Binder design review for an HTH gntR-type domain-containing protein

The target was an HTH gntR-type domain-containing protein from Streptosporangiaceae.

Target sequence: MLDRDGHIPLYRQIADIVGERILNGELTPGEPVPSETELKRDFDVAQMTARRVHRELRDRQLIHTVPGEGSFVGAPGTPRPPYLAPLYRQIADEVAATIRSGEIGANRPIPSERTLMLEHGVAKATIRQAIALLRTEGWVFTVPYRGTFASPPEHWPAPEPQSAAPPSP

Starting minibinder sequence: SAEEARERRLERRARQAVVFWKRAARRGELQQQTLDLLVLILRAVERRVPGADFSADIAELRALVEAQ

Co-folded model of the target and the binder:
């Protein structure tokens, strides 16, 4: 519960609430924390307040931010355990693995959205999110009217697998 | 009870984290900052869950990170 009339800024109160969830083990390293949009909605605060919460949690060394993906518990470079990853990330990583292994050859089509939906038992929006991630990372490209294809190796993410994909074989 | 179920889920997640992070530490993929946080979390779980004990796991994690 927020004290909107007290002397302690709202962003600090919210950071304490989220920080306590982390320190209590309700959120573990690699797990996503509430986004700025979710904080704004859930706590009914201004955008700048929600942004300040994330900054405060980063200053406390409880989270790090990955541009375009969100904020996560732990230090920068912390792997995201597969058992905590959202389905769209798991699906994207599986497709990327079939491209890297050569099971899907360069410039060959990946399975259709319909096929992926049926194989993984997920909604179309989830598959579209996975494909968007693959495209952003350089694993696939889309040709209008033709489909989505595995990229050739020169476009793949750099071969720097420190904690490269979440610790998968 | 609902509280007992919550405690079991909390301990289960903590044990999953221990398994994962020991493997990560053996690969040199567990930073000190993240280890410090993980230790605090495991200690909090010990306080909340009767019978939970992560002392041996914490010692192993510290040793693995120190050897990196």
């Amino acid at each position: 519960m927020l004290d909107r009339d007290g002397h302690i800024p709202l962003y600090r109160q919210i950071a304490d609430i989220v920080g306590e969830r982390i320190l209590n083990g309700e959120l573990t390293p690699g797990e996503p924390v509430p986004s700025e949009t979710e904080l704004k909605r859930d706590f009914d605060v201004a955008q700048m307040t929600a942004r300040r919460v994330h900054r405060e949690l980063r200053d406390r060394q409880l989270i790090h931010t990955v541009p375009g993906e969100g904020s996560f518990v732990g230090a920068p470079g912390t792997p995201r355990p597969p058992y905590l990853a959202p389905l769209y990330r798991q699906i994207a990583d599986e497709v990327a693995a079939t491209i890297r292994s050569g099971e899907i050859g360069a410039n060959r089509p990946i399975p259709s959205e319909r096929t992926l939906m049926l194989e993984h038992g997920v909604a179309k929006a989830t598959i579209r999110q996975a494909i968007a991630l693959l495209r952003t990372e350089g694993w696939v490209f889309t040709v209008p009217y033709r489909g989505t294809f595995a990229s050739p190796p020169e476009h793949w993410p750099a071969p720097e697998p420190q904690s490269a994909a979440p610790p998968s074989p | 009870s609902a509280e007992e179920a919550r405690e079991r889920r909390l301990e289960r997640r903590a044990r999953q984290a221990v398994v994962f992070w020991k493997r990560a530490a053996r690969r040199g993929e567990l930073q000190q900052q993240t280890l410090d946080l993980l230790v605090l979390i495991l200690r909090a779980v010990e306080r909340r869950v009767p019978g939970a004990d992560f002392s041996a796991d914490i010692a192993e994690l510290r040793a693995l990170v120190e050897a990196q």

All structures and binding effects described here came from computation, and none was measured.

The first step made W21H in the binder's first helix and E29Q in the loop after it, and the result was predicted to bind far better than the starting design. W21 had rested against target P29, T78 and P79. The smaller histidine kept only P29, but added a hydrogen bond to its backbone. Binder position 29 grazed target P79 both before and after. Nearby, binder A17 gained target T28 and binder F20 traded target Y83 for R80, while binder I41 lost target G25. A ring able to bond with exposed backbone may suit this spot better than a bulky indole, although removing the loop's charge could also have helped. Both edits were kept, making this the parent, the best design so far and the base for further edits.

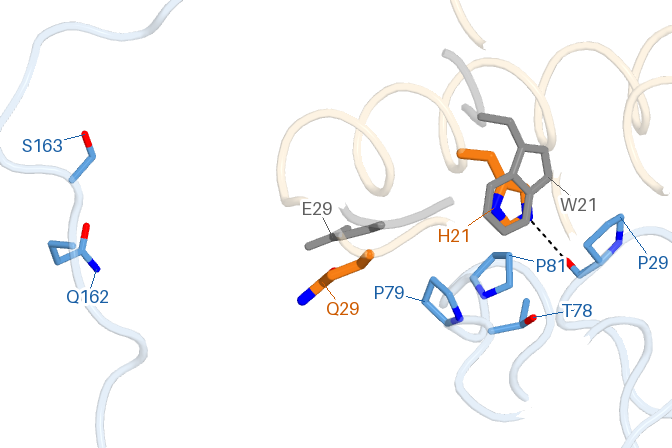
W21H and E29Q near target P29, T78, P79 and P81, with old side chains in gray, new ones in orange and target residues in blue. The close-ups each come from a single predicted structure, whose polar contacts are dashed; the discussion ignores those that don't recur across predictions.

Step 2 combined L10S in the first helix with Q33R in the second, and ranked far worse than the parent. L10 had covered target G25 and E26, whereas serine only brushed N24. R33 kept the contact with target A75 and added Q61, and binder R48 gained a hydrogen bond to the backbone of target N24. The lost leucine contacts were a plausible cause, but the new charge could not be excluded. Neither edit was kept.

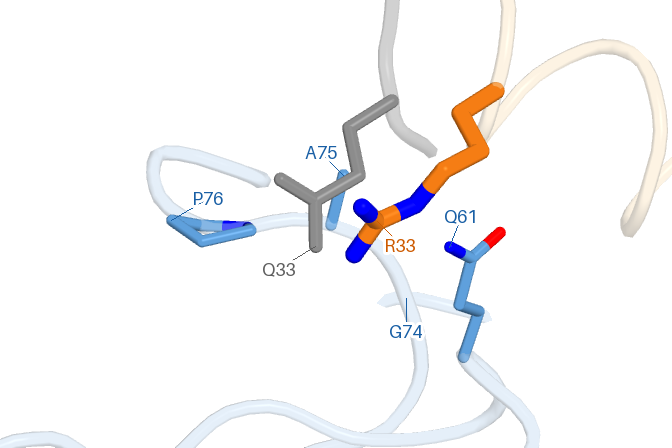
Q33R beside target Q61, G74, A75 and P76.

Step 3, Q31L in the loop with I41S in the second helix, was predicted to be strongly deleterious and was dropped. A leucine side chain could not make Q31's hydrogen bond to the backbone of target P76, and binder T34 also lost its bond to target A75. S41 bonded to the backbone of target I22 but gave up isoleucine's packing against I22, L23 and P29. A new salt bridge from binder R48 to target E26 apparently did not offset these losses.

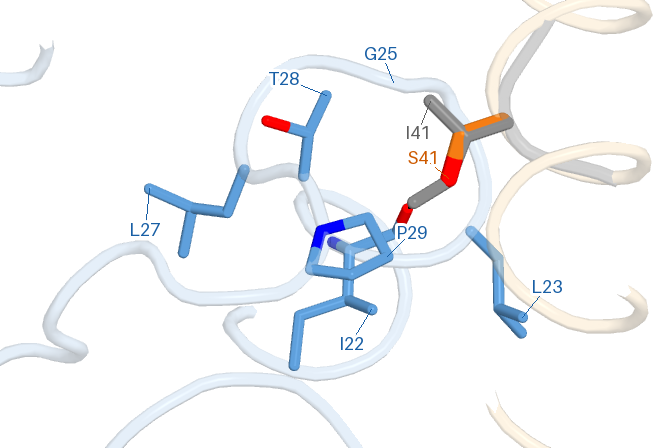
I41S among target I22, L23 and P29, with the old binder laid onto the new pose.

In step 4, the neighboring second-helix edits L40S and I41E underperformed in silico by a wide margin. In the parent, L40 had lightly touched target L23, and I41 had sat against target I22, L23 and P29. The variant could not be placed reliably, so its contacts were unknown. A charge beside those nonpolar residues may have been costly, or serine may have weakened the helix. The parent stood.

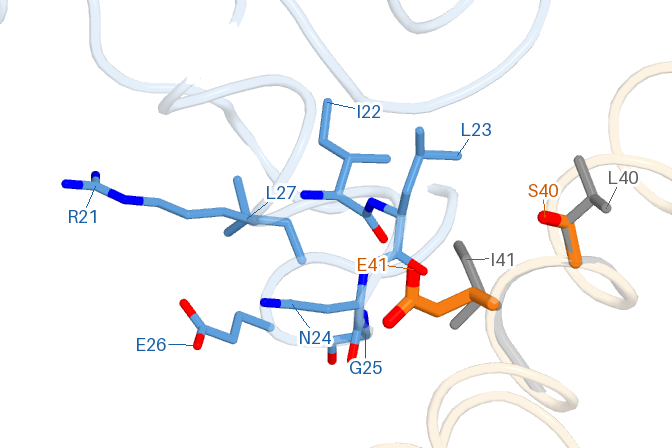
I41E and L40S laid onto the parent's pose, near target I22, L23 and G25.

Step 5 made F20W in the first helix and V45I in the second, a pair computed to be highly unfavorable and not retained. Tryptophan lay along target P79, R80, P81 and P82, just as phenylalanine had, and binder position 45 stayed at the fringe of target N24 and G25. The only loss was the packing of binder Q16 against target Y83, so the contacts did little to explain so large a drop.

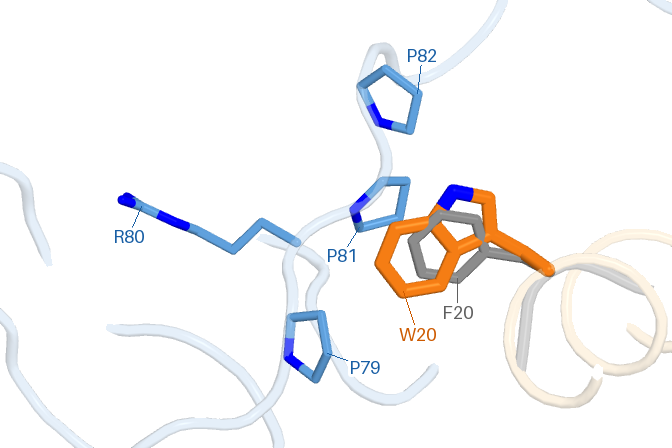
F20W along target P79 to P82, with the old binder laid onto the new pose.

With L10A and I41Y, step 6 was predicted to bind far worse, and the parent was unchanged. No dependable pose emerged. Alanine was probably too short to replace L10 against target G25 and E26, and tyrosine may have been too large for the space I41 occupied beside target I22, L23 and P29.

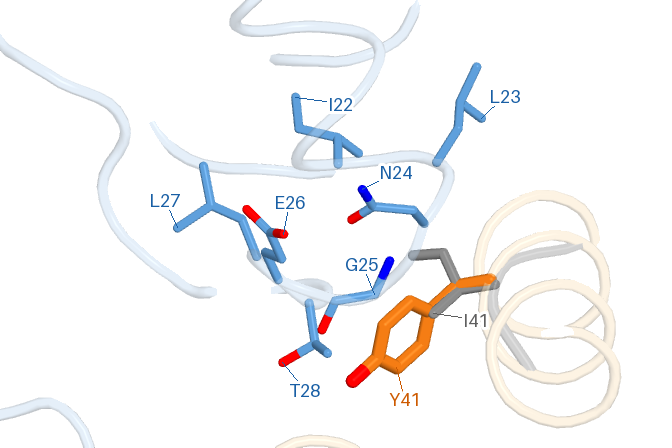
I41Y laid onto the parent's pose, beside target I22 to T28.

Step 7 paired R6F, early in the first helix, with R48V in the second, and was predicted to be neutral. R6 had made no lasting contact, while phenylalanine reached target E26. Valine gave up R48's contact with target N24, and binder Q16 lost target Y83. The gain and losses may have cancelled, or each may have mattered little. The edits were not carried forward.

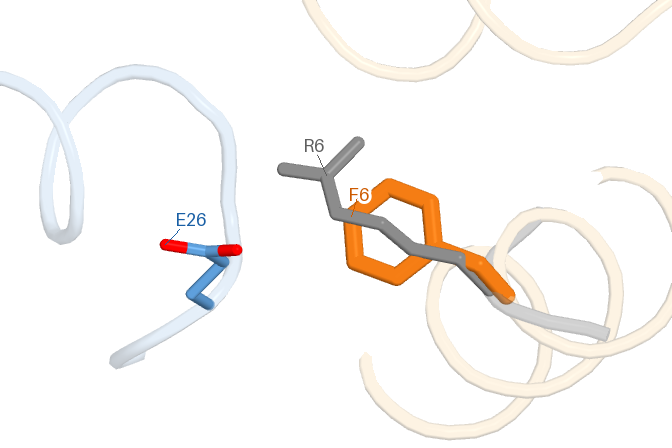
R6F next to target E26, with the old binder laid onto the new pose.

Step 8 placed F20T and A24S in the first helix. It ranked far worse and was set aside, with its position on the target unresolved. Binder A24 had only skimmed target P79, but F20 had spanned target P79 to P82. Aromatic rings stack well against prolines, so losing the ring was the likelier cause.

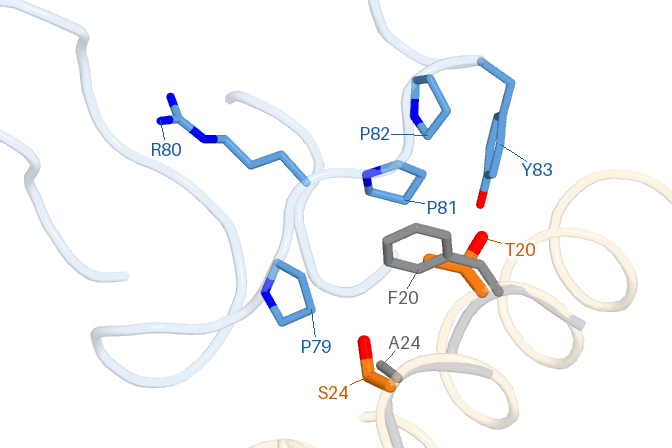
F20T and A24S laid onto the parent's pose, near target P79 to Y83.

Step 9 made L30S in the loop and I41Q in the second helix, and it outperformed the parent in silico. In place of isoleucine's nonpolar contacts, Q41 hydrogen-bonded to the backbone of target I22 and L27 and lay against G25. S30 just reached target P79, where leucine had made no stable contact. Binder R48 gained a salt bridge to target E26, and binder Q31 exchanged its bond to target P76 for contact with A75. Binder R13 lost its bond to the backbone of target E26, and binder F20 lost target P82. Glutamine's neutral amide, which both donates and accepts hydrogen bonds, seemed well matched to this exposed backbone, though its effect was not separated from that of L30S. This design became the parent.

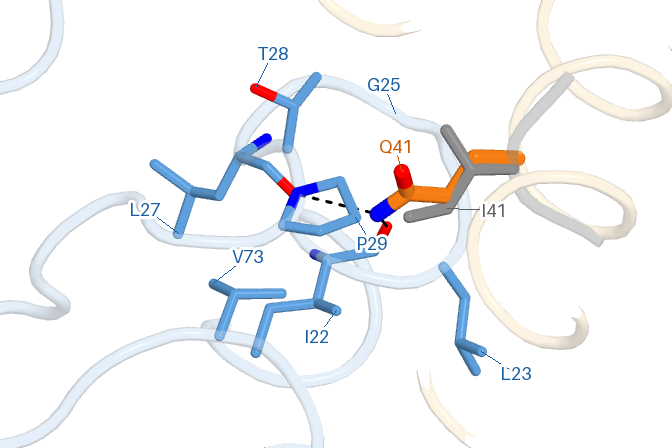
I41Q among target I22, G25, L27 and P29.

Step 10, F20I with the second-helix edit L38M, was computed to be very unfavorable against the new parent and was discarded. F20 had touched target P79, R80 and P81, but isoleucine reached only P81. M38 met target P29 as leucine had. The backbone of binder Q16 also lost a hydrogen bond to target Y83, and binder Q31 lost target A75. The reduced coverage again suggested a need for the flat ring.

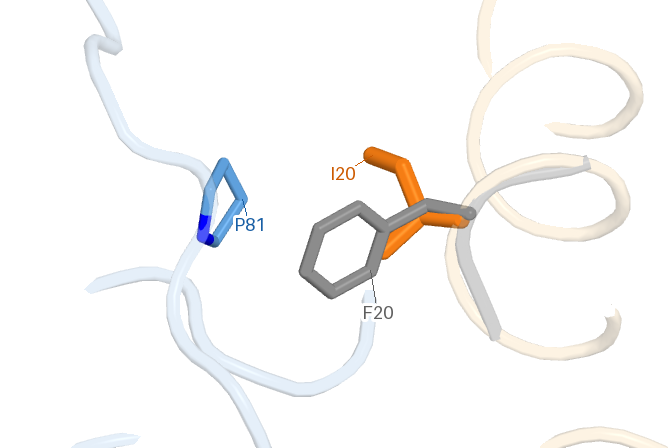
F20I at target P81, with the old binder laid onto the new pose.

Step 11 made T34A in the second helix along with the reversion Q41I, and was predicted to bind far worse. T34 had hydrogen-bonded to target T78 and the backbone of A75 while touching P29 and T78, and alanine kept only the packing with T78. I41 touched target I22 and P29 without glutamine's backbone bonds. Binder R13 regained its bond to target E26, but binder Q16 came away from target Y83. The loss of polar anchors at both edited sites probably drove the result, and the parent stayed.

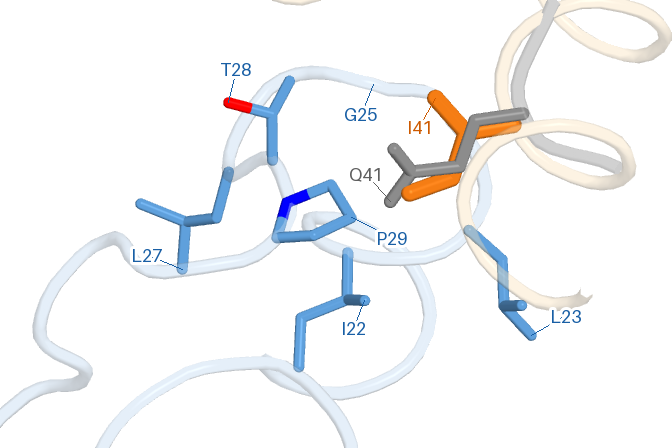
Q41I near target I22, L27 and P29, with the old binder laid onto the new pose.

L10Q and Q41L, in step 12, ranked far worse and were not adopted. Q10 exchanged leucine's contact with target E26 for a hydrogen bond to the backbone of N24. L41 settled against target L23, G25 and P29 but could not bond to I22 or L27. Binder Q16 again lost target Y83, although binder Q31 recovered its bond to target P76. Hydrogen bonds gained elsewhere appeared to be poor substitutes for the contacts given up.

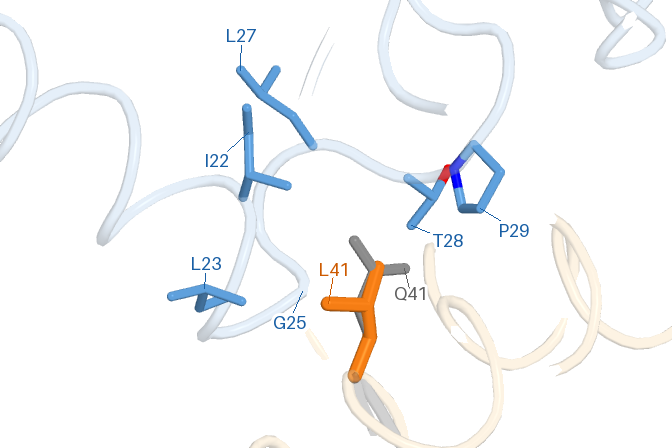
Q41L near target L23, G25 and P29, with the old binder laid onto the new pose.

Step 13 introduced F20R and Q33H, which were predicted to be severely deleterious and were dropped. The complex was too uncertain for contacts to be read. Arginine put a flexible, charged chain where the ring had met the target's prolines, and histidine may have been unable to reproduce Q33's hydrogen bond to the backbone of target Q61.

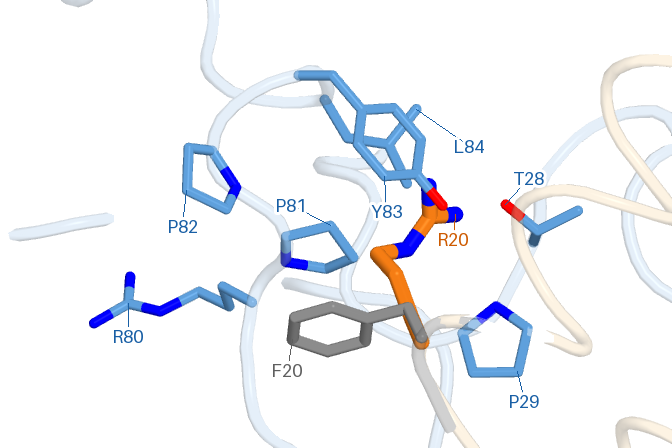
F20R laid onto the parent's pose, near target R80, P81, P82 and Y83.

In step 14, A17L in the first helix and Q41M greatly underperformed in silico, leaving the parent in place. No trustworthy pose was found. A17 had sat against target T28, with its own backbone hydrogen-bonded to target Y83, so leucine may have crowded a close approach. Methionine had roughly glutamine's reach but lacked the amide that bonded to target I22 and L27.

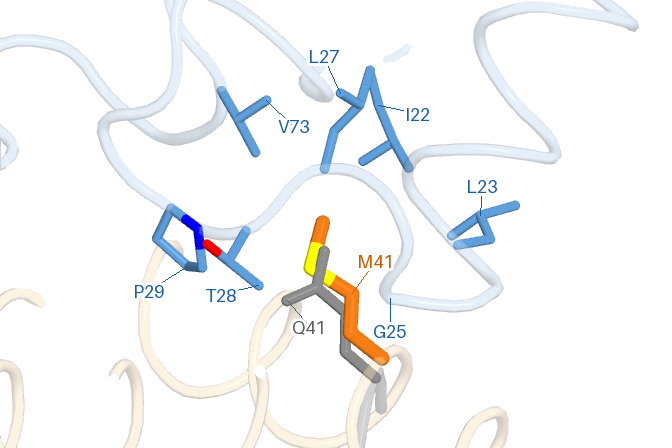
Q41M laid onto the parent's pose, among target I22, G25, L27 and P29.

Step 15, Q31N with R48H, ranked worse and was not kept. The shorter N31 left target A75 and only skirted P76, G77 and T78. Histidine lost R48's contact with target N24 and its salt bridge to E26. Binder T34 also lost its bond to target A75 and its packing with P29 and T78, which suggested that the loop edit had disturbed its neighbor. New contacts from binder H21 and A24 to target P79, and from binder L37 to target P29, did not compensate.

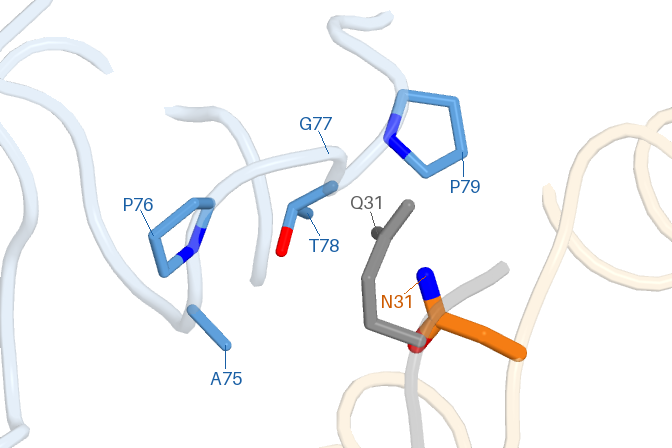
Q31N beside target A75, P76, G77 and T78.

Step 16 made Q16W in the first helix together with T34H, and was computed to be unfavorable. The binder shifted on the target. W16 touched target T28, P81, L84 and Q90 instead of Y83. H34 bonded to the backbone of target P76 and lay against G77 and T78, giving up threonine's bonds to A75 and T78. Binder Q31 and Q33 both lost target A75, and binder R48 lost its salt bridge. The larger side chains seemed to find new contacts at the expense of the existing fit, and the parent was retained.

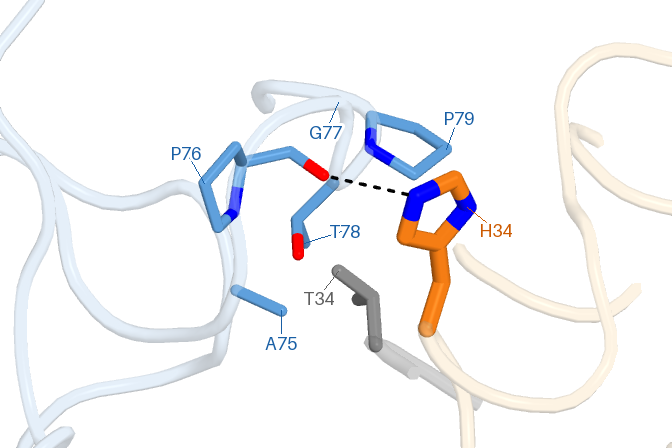
T34H near target A75 to P79, with the old binder laid onto the new pose.

Step 17 combined A17L with R48M. It was predicted to bind far worse, gave no reliable complex and was discarded. Methionine could not form R48's salt bridge to target E26, but the earlier variants lacking that arginine had still been placed on the target. Crowding by L17 near target T28 and Y83 was therefore the stronger suspect.

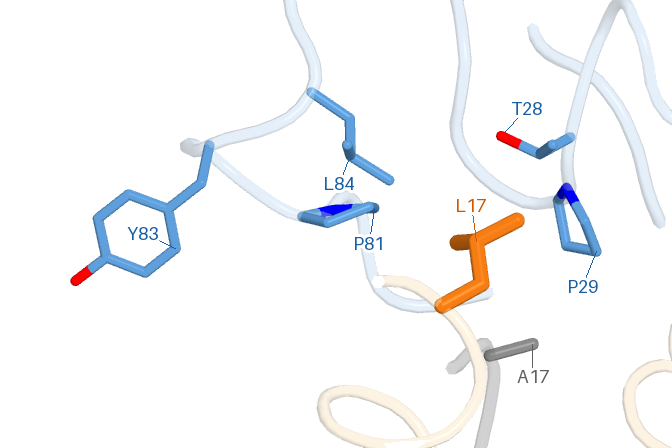
A17L laid onto the parent's pose, near target T28, P29 and Y83.

A17M and F20W, in step 18, ranked far worse and were also dropped. The binding arrangement could not be settled. Both edits added bulk to the helix face that met target T28 and P79 to P81. Overcrowding would fit the earlier results with A17L and F20W, though neither residue was ever changed alone.

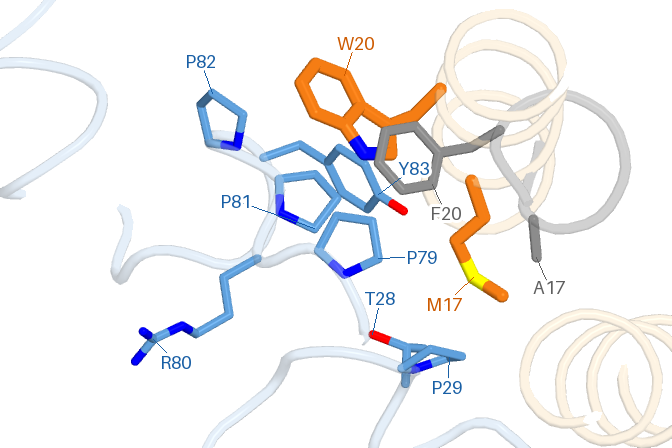
F20W and A17M laid onto the parent's pose, near target T28, P29 and P79 to Y83.

The best design overall came from step 9 and carried W21H, E29Q, L30S and I41Q. It was predicted to bind far better than the starting design, with a confidently modelled interface.

Final sequence: SAEEARERRLERRARQAVVFHKRAARRGQSQQQTLDLLVLQLRAVERRVPGADFSADIAELRALVEAQ

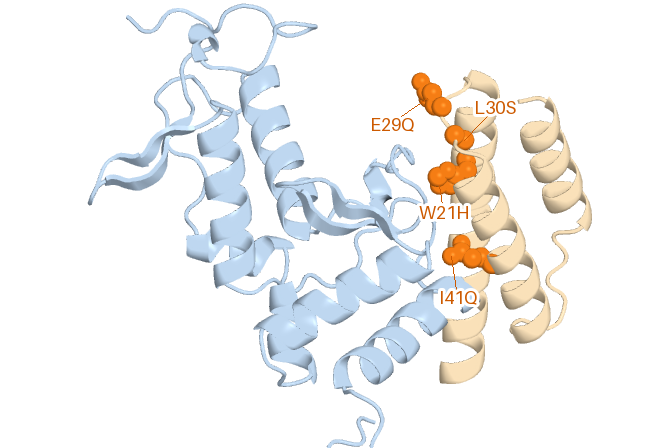
The whole final complex, with the target in pale blue, the binder in pale orange and the side chains that differ from the start as orange spheres.

Taken together, the predictions favored a binder that offered neutral hydrogen-bonding side chains to the target's exposed backbone. Binder H21 served target P29, binder Q41 bridged target I22 and L27, binder T34 held target A75 and the side chain of T78, and binder Q33 reached target Q61. The target's proline-rich stretch from P79 to P81 was best matched by phenylalanine at binder position 20, with a small alanine at position 17 beside target T28 and Y83. Around these, binder L10 and R48 met target E26, binder R13 paired with target E31, binder Q16 and Q31 touched target Y83 and A75, and binder L37 and L38 covered target I22 and P29.

The predictions disfavored designs that enlarged binder A17, replaced F20 with a smaller, larger or charged residue, or gave up L10, Q31, Q33 or T34. At binder position 41, designs with short, acidic, aromatic or nonpolar side chains all ranked below the best one with glutamine. Because every step changed two residues, these preferences remained inferences, best supported at binder positions 17, 20 and 41, where the pattern recurred with different partner edits.